# Mutating a minibinder against a GyrI-like protein

The target is a GyrI-like domain-containing protein from Bacillales, and the sequence used here may be just one domain of it. The binding site combines a helix rich in aromatic side chains with neighboring strands and loops.

Target sequence: MNYRIVNKESFKVIGKSIKTSTANGHQQKTISEFWEESNRPNGLSERLAPNLGPMGFLGLCLDINQDKEEMVYMIAAEQTGTSEDKELEERIIPAQTWAVFESAGPMPNAIQDVWGRVYSEWFPSTGYEHAAGPEMEVYPAGDPYHLDYRCEVWVPIIKK

Starting binder, 63 residues: SEEAKKVAKRWVEYFKENGLMSDPEKVIKKAREFLLLYAIRSGLDSEEFKEMFKILMEQIKKQ

Modelled complex:
């Protein structure tokens, strides 16, 4: 599977997050519903749109707790200046080396296939290690229903 | 399942190539973390998670 390596400095994101159960794959349903709600009129996506940069919308997998079977998922945009919106949450993403994978095809199956293959095929076939830190989905600006729409999976790595 | 066995085998070889097998506690910690991330992204149910964890531990024990 094709990939590229990106070194990115620390950056701030702004958005909203949910806490979800990871038991029996429940997080797939709750994350899908969170995106759907965020994309409704007057939803989070419209609220973030004035601040969208080149990366577009971000989906961040955070704060995984195996013992509680919980995780935090955040829908965000990169914040390149100051924010005065007190209802939006801020988080700092650390400087990281990332493996970046393109996803193309019908959603959500296309990005789920990429995620699965990253762990089952890509890591075992390379010398890279998974670094500690958040994982993210990158949804560039544009029409996500267009046949040419591409989004990305970003995984933190350590090069050996 | 056969898929779980294949993935677990590939992960053990990957851990060997990265020099982790010399420290059993570290390799088990890495395997558990790797399985958790895979399970979250693949939407594994509890039975699939337990099966894969068991296979992975058995293959690590064989070193």
């Amino acid at each position: 599977m094709n990939y590229r390596i990106v070194n990115k400095e620390s950056f701030k994101v702004i958005g909203k997050s949910i806490k979800t159960s990871t038991a029996n794959g429940h997080q797939q349903k709750t994350i899908s519903e969170f995106w759907e709600e965020s994309n409704r009129p007057n939803g989070l996506s419209e609220r973030l749109a004035p601040n969208l940069g080149p990366m577009g919308f971000l989906g961040l997998c955070l704060d995984i707790n195996q013992d509680k079977e919980e995780m935090v998922y955040m829908i965000a945009a990169e914040q390149t200046g100051t924010s005065e919106d007190k209802e939006l949450e801020e988080r700092i993403i650390p400087a990281q080396t990332w493996a970046v994978f393109e996803s193309a095809g019908p959603m959500p199956n296309a990005i789920q296939d990429v995620w699965g293959r990253v762990y089952s095929e890509w890591f075992p076939s390379t010398g890279y290690e998974h670094a500690a830190g958040p994982e993210m989905e990158v949804y560039p600006a544009g029409d996500p229903y267009h046949l040419d729409y591409r989004c990305e999976v970003w995984v933190p790595i350590i090069k050996k | 399942s056969e898929e779980a066995k294949k993935v677990a085998k590939r992960w053990v070889e990957y851990f060997k190539e990265n020099g982790l097998m010399s420290d059993p506690e570290k390799v088990i910690k890495k395997a558990r973390e790797f399985l958790l991330l895979y399970a979250i992204r693949s939407g594994l149910d509890s039975e699939e998670f337990k099966e894969m964890f068991k296979i992975l531990m058995e293959q690590i024990k064989k070193q």

The binder's first two helices meet the target around Y119, F123 and P124, while the end of its second helix and the following turn reach target N24, Q27 and Q28. All structures and binding effects here are computed predictions, not measurements.

Each design is made from, and compared with, the parent, meaning the leading design at that point. Target residues are labeled as such, and all others belong to the binder.

## E17→R + F34→Y

Bearing the E17→R + F34→Y substitutions, the binder is predicted to bind more strongly. In helix 1, E17 only grazes target P124, whereas arginine hydrogen-bonds to the backbone of target P124 and T126. In helix 2, tyrosine trades phenylalanine's contact with target Y119 for contact with target H130, including a hydrogen bond to its backbone. Either mutation could be responsible, and both carry forward.

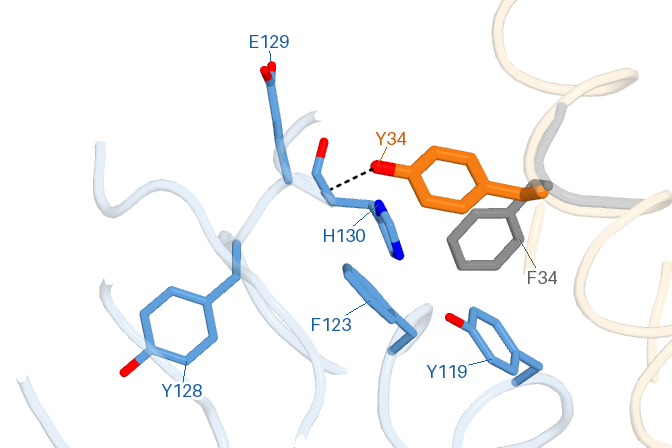
F34→Y near target Y119, F123 and H130, with the old side chain gray, the new one orange and target residues blue. The close-ups each come from a single predicted structure, whose polar contacts are dashed; some don't hold up in repeat predictions, and the text doesn't count them.

## R17→L

Predicted engagement of the target by the R17→L variant wanes sharply. Leucine cannot donate arginine's hydrogen bonds to the target backbone at P124 and T126, and it finds no lasting contact instead. This edge of the site seems to want a long donor, so R17 stays.

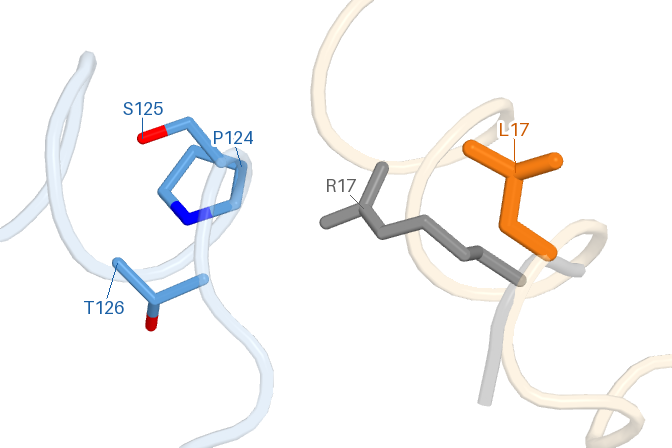
R17→L beside target P124, S125 and T126.

## D45→T

D45→T makes predicted binding stronger. In the turn after helix 2, aspartate rests against target N24, which threonine merely brushes. The contacts don't explain the gain, though shedding a negative charge may help. T45 joins the parent.

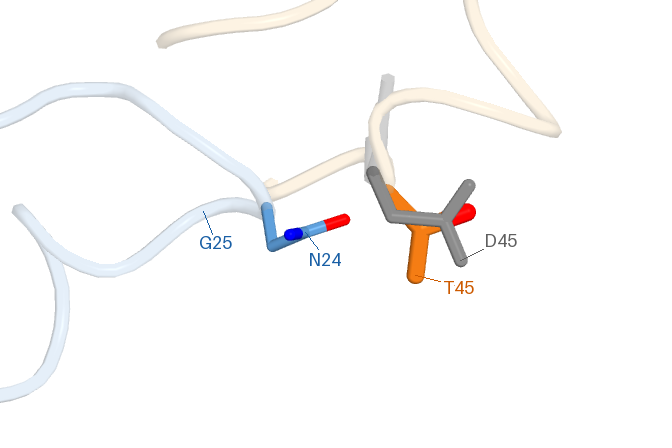
D45→T beside target N24 and G25.

## K30→I + Y38→K

The short version for K30→I + Y38→K: likely much worse binding. Isoleucine gives up K30's salt bridge to target E129. Further along helix 2, K38 still reaches target Y119 and S120 and hydrogen-bonds to the backbone of target G116, but it lacks tyrosine's broad ring. Either loss could matter, and neither mutation is kept.

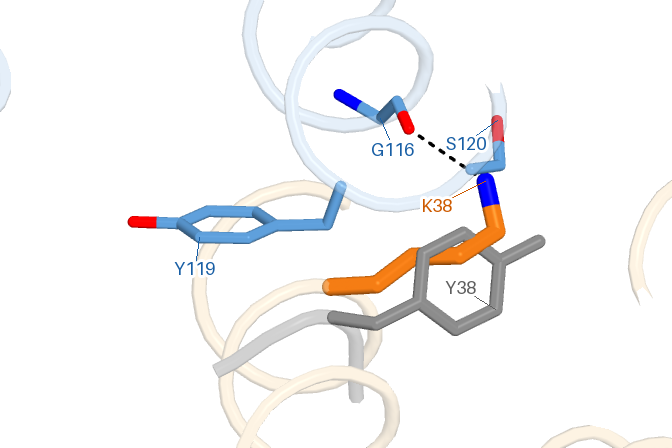
Y38→K against target G116, Y119 and S120.

## Y38→S + S46→Q

Bearing Y38→S + S46→Q, the binder is expected to bind far less strongly. The small S38 touches target Y119 but loses target S120. At the start of helix 3, glutamine forfeits S46's hydrogen bonds to target N24. The effects can't be separated, although both designs that remove Y38 fare badly. The parent stands.

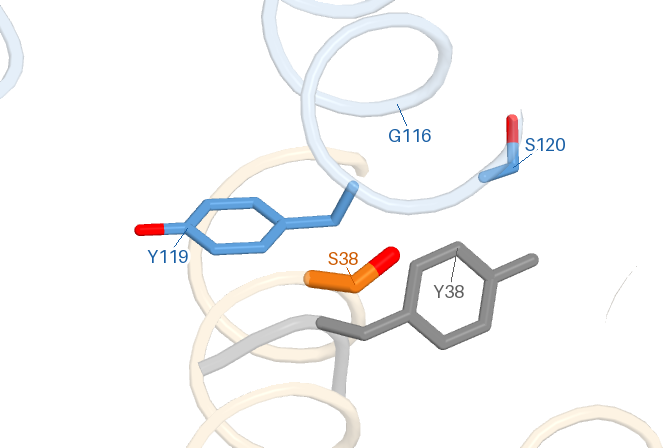
Y38→S near target G116, Y119 and S120.

## R10→F

Modelled engagement by the R10→F variant falls steeply. Phenylalanine lies against target S120, E121 and P124 but cannot make arginine's hydrogen bond to the target S120 backbone. Y14 also loses its bond to the target Y128 backbone. Nonpolar contact appears a poor substitute for a donor here, and the mutation is dropped.

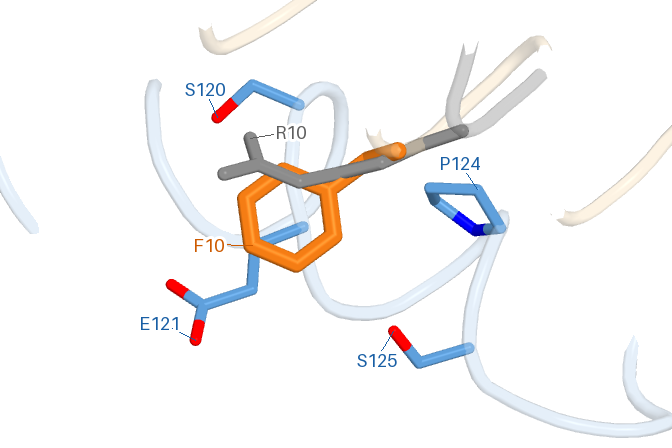
R10→F beside target S120, E121 and P124.

## G43→N

G43→N makes predicted binding little different. Glycine in the turn scarcely meets the target, while asparagine hydrogen-bonds to target Q27 and Q28. However, R41 loses its links to target Q28 and E137, and L44 its backbone bond to target G25. Gains and losses may cancel, and G43 stays.

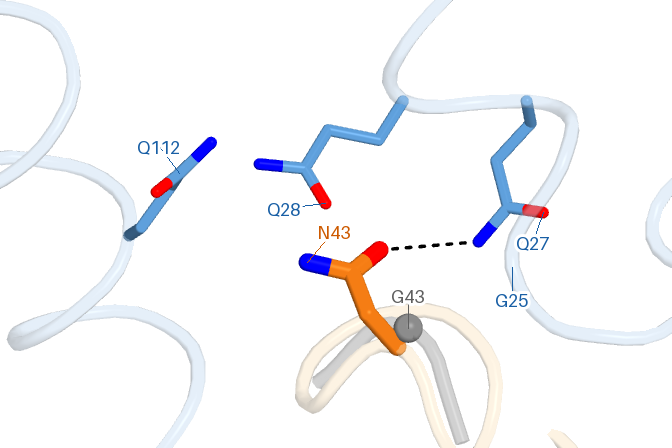
G43→N near target G25, Q27 and Q28.

## L44→Y + S46→T

The short version for L44→Y + S46→T: likely no real change in binding. Position 44 bonds to target G25 through its backbone, which tyrosine does as well as leucine. Threonine retains serine's hydroxyl and its bonds to target N24, adding a bond to target E69. Both seem tolerated, but neither is adopted.

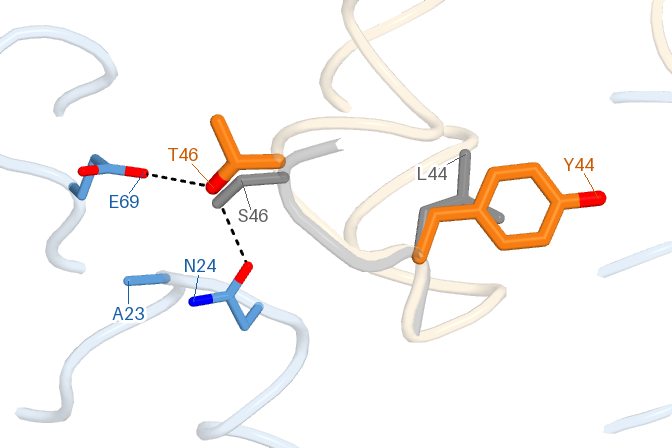
L44→Y + S46→T with target A23, N24 and E69.

## R10→N + R41→H

Bearing R10→N + R41→H, the binder has a stronger predicted hold on the target. Asparagine preserves the hydrogen bond to the target S120 backbone that phenylalanine lacked. It no longer touches target E121, which now forms a salt bridge with K6.

At the end of helix 2, histidine keeps arginine's contacts with target C61, W115 and Y119, but replaces salt bridges to target E135 and E137 with a hydrogen bond to the former. A compact polar ring may suit this partly aromatic pocket, though neither mutation is tested alone. Both enter the parent.

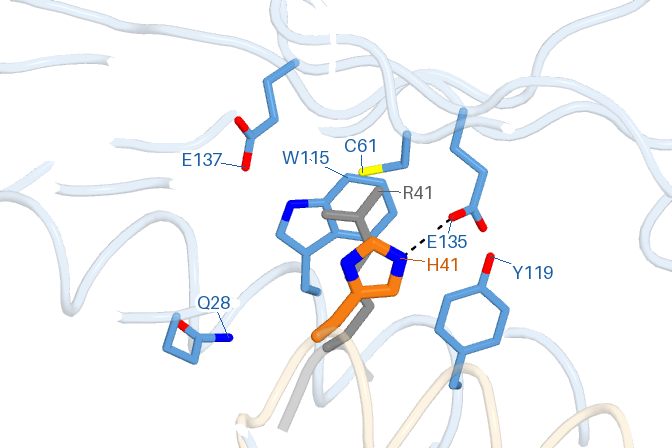
R41→H among target C61, W115, Y119, E135 and E137.

## E33→K

Computed engagement by the E33→K variant persists about unchanged. Glutamate in helix 2 has no stable partner on the target, while lysine lies along target H130 and hydrogen-bonds to its backbone. Fixing a flexible side chain in place may cost what the bond earns. E33 remains.

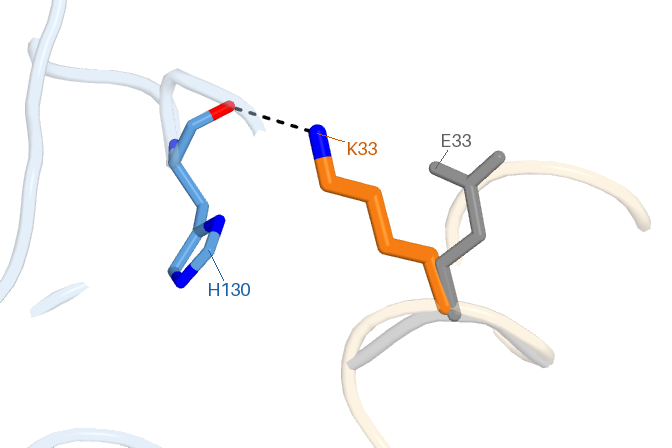
E33→K beside target H130.

## Y14→E + T45→V

Y14→E + T45→V makes predicted binding much weaker. Glutamate still touches target P124, but it loses tyrosine's hydrogen bond to target E129 and puts a like charge near it. Nearby, K6, N10 and W11 also lose contacts. Valine sits closer against target N24 than threonine does. The disruption along helix 1 suggests Y14→E as the cause without proving it, and both are discarded.

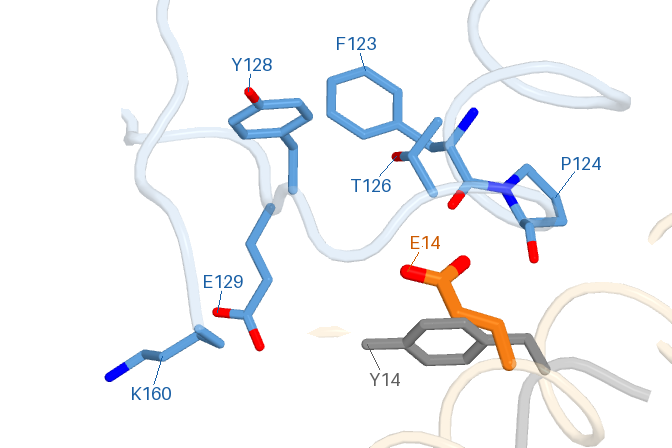
Y14→E near target P124, Y128 and E129.

## L44→E

The short version for L44→E: likely far worse binding. Glutamate only skims target N24 and G25, and the backbone bond to the latter disappears. That bond also vanishes with G43→N at little cost, so it is an incomplete explanation. Since tyrosine is tolerated, the turn may need a large, uncharged residue here to hold its shape. L44 stays.

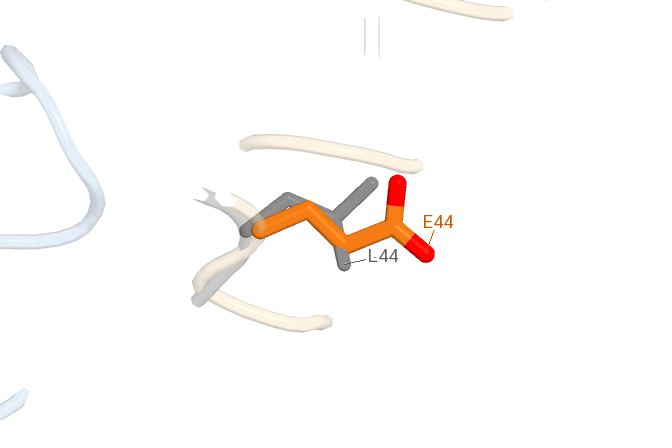
L44→E, with no target residue near enough to be drawn.

## I40→H + T45→E

Bearing I40→H + T45→E, the binder is predicted to bind less strongly. Histidine in helix 2 gains a hydrogen bond to target Q27 and contact with target M71, but abandons isoleucine's contacts with target T22 and I64. E45, like threonine, hardly reaches target N24. Lost nonpolar contact or the restored negative charge could be responsible. The parent is unchanged.

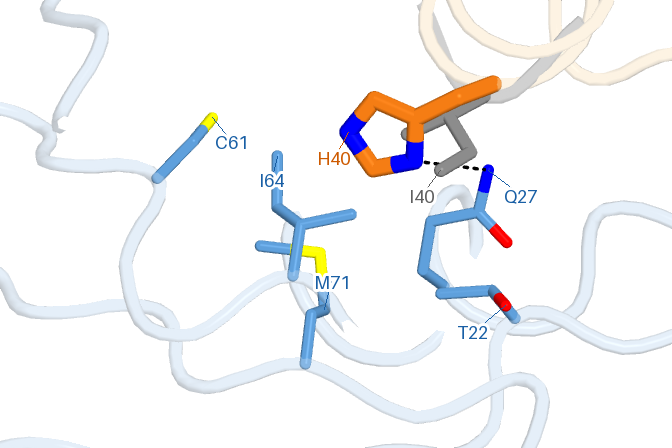
I40→H among target T22, Q27, I64 and M71.

## L37→Y + H41→W

Predicted engagement by the L37→Y + H41→W variant drops markedly. Both larger residues keep the old contacts, with Y37 also reaching target I64 and E135, and W41 reaching target E137. I40 loses target T22. The contacts don't account for so large a decline, but bigger rings a helical turn apart may crowd the pocket. Neither is retained.

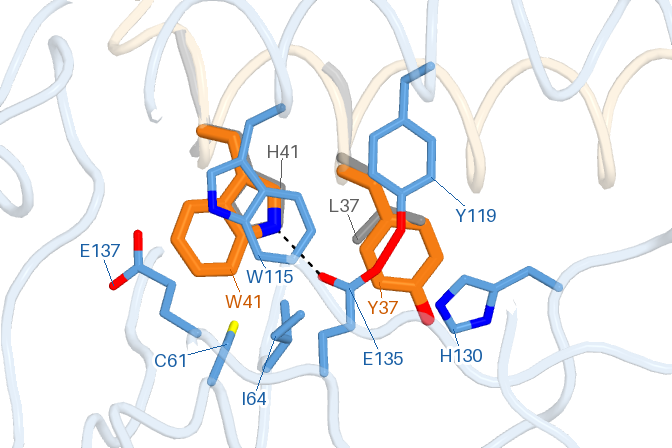
L37→Y + H41→W near target I64, W115, Y119, E135 and E137.

## W11→R

W11→R makes modelled binding far weaker. Tryptophan in helix 1 nestles against target F123 and P124 while hydrogen-bonding to the target Y119 backbone. Arginine loses that bond and makes only glancing contact. The spot apparently needs a flat nonpolar surface with a well-placed donor, so W11 stays.

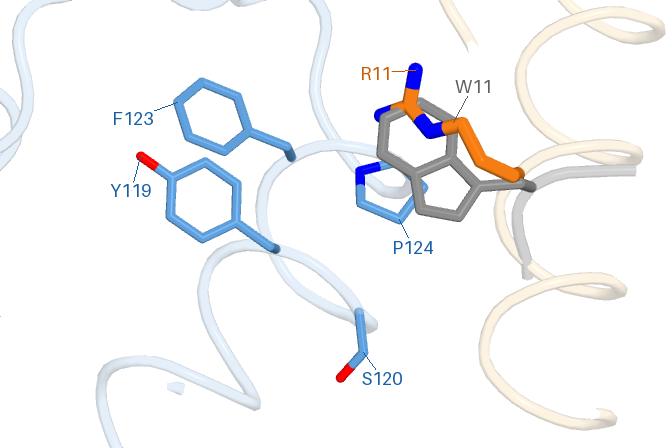
W11→R beside target Y119, F123 and P124.

## L36→F

The short version for L36→F: likely better binding. Leucine in helix 2 touches only target Q66, while phenylalanine spans target I64 and Q66, and R32 gains a backbone hydrogen bond to target Q66. The ring probably covers this patch more fully, outweighing contacts lost by Y34 and I40. F36 carries forward.

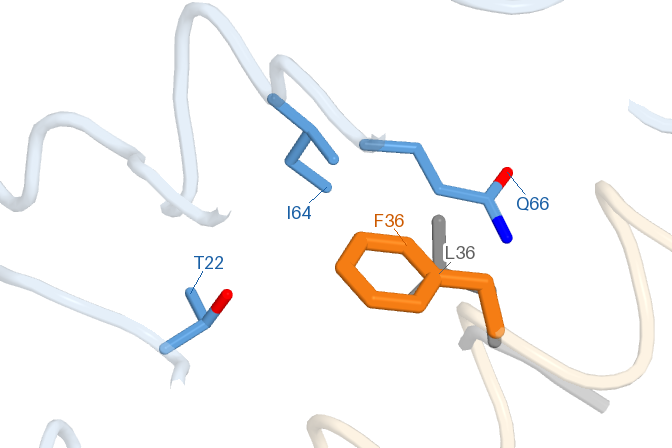
L36→F near target T22, I64 and Q66.

## I40→L

Bearing the I40→L substitution, the binder binds with about the same predicted strength. Leucine keeps isoleucine's contact with target I64 and extends to target T22 and M71. The wider reach brings no clear benefit, suggesting that either aliphatic shape serves. I40 is kept.

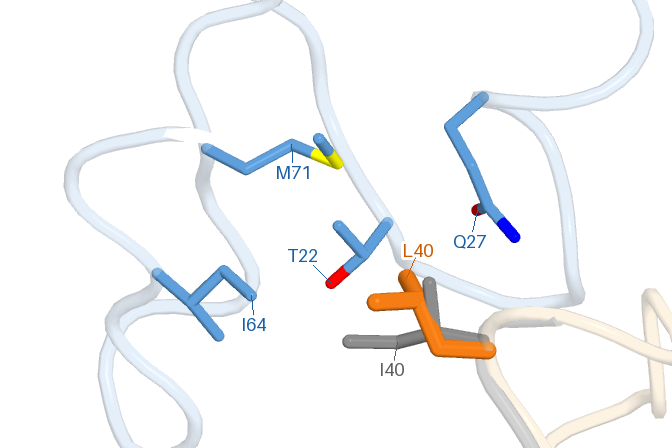
I40→L among target T22, Q27, I64 and M71.

## What this target wants

The best design combines R10→N, E17→R, F34→Y, L36→F, R41→H and D45→T. It is predicted to bind far better than the starting binder, with a confidently modelled interface.

Final binder: SEEAKKVAKNWVEYFKRNGLMSDPEKVIKKAREYLFLYAIHSGLTSEEFKEMFKILMEQIKKQ

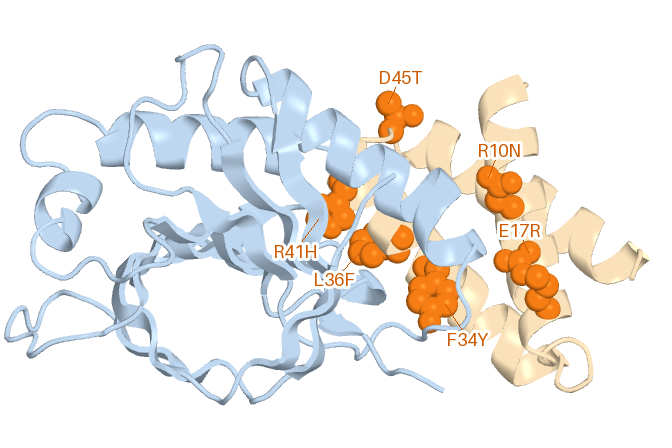
The final complex, with the target pale blue, the binder pale orange and the mutated side chains as orange spheres.

Along helix 1, the predictions favor side chains that hydrogen-bond to the target backbone: a donor such as asparagine at 10, tryptophan at 11 against target F123 and P124, and arginine at 17. Tyrosine at 14 probably belongs with them.

On helix 2, they favor phenylalanine at 36 and an aliphatic residue at 40, both beside target I64. Y34, L37, Y38 and H41 cover the region around target W115, Y119 and H130, though their support comes only from paired mutations. Beyond that helix, they favor a large uncharged residue at 44, threonine at 45 and probably a small hydroxyl side chain at 46 for target N24.

The predictions argue against nonpolar replacements at 10 or 17, losing the ring at 11 and probably at 14 or 38, acidic residues at 44 or 45, and enlarging 37 and 41 together. Extra contacts alone, as at 33, 40 and 43, bring no predicted gain.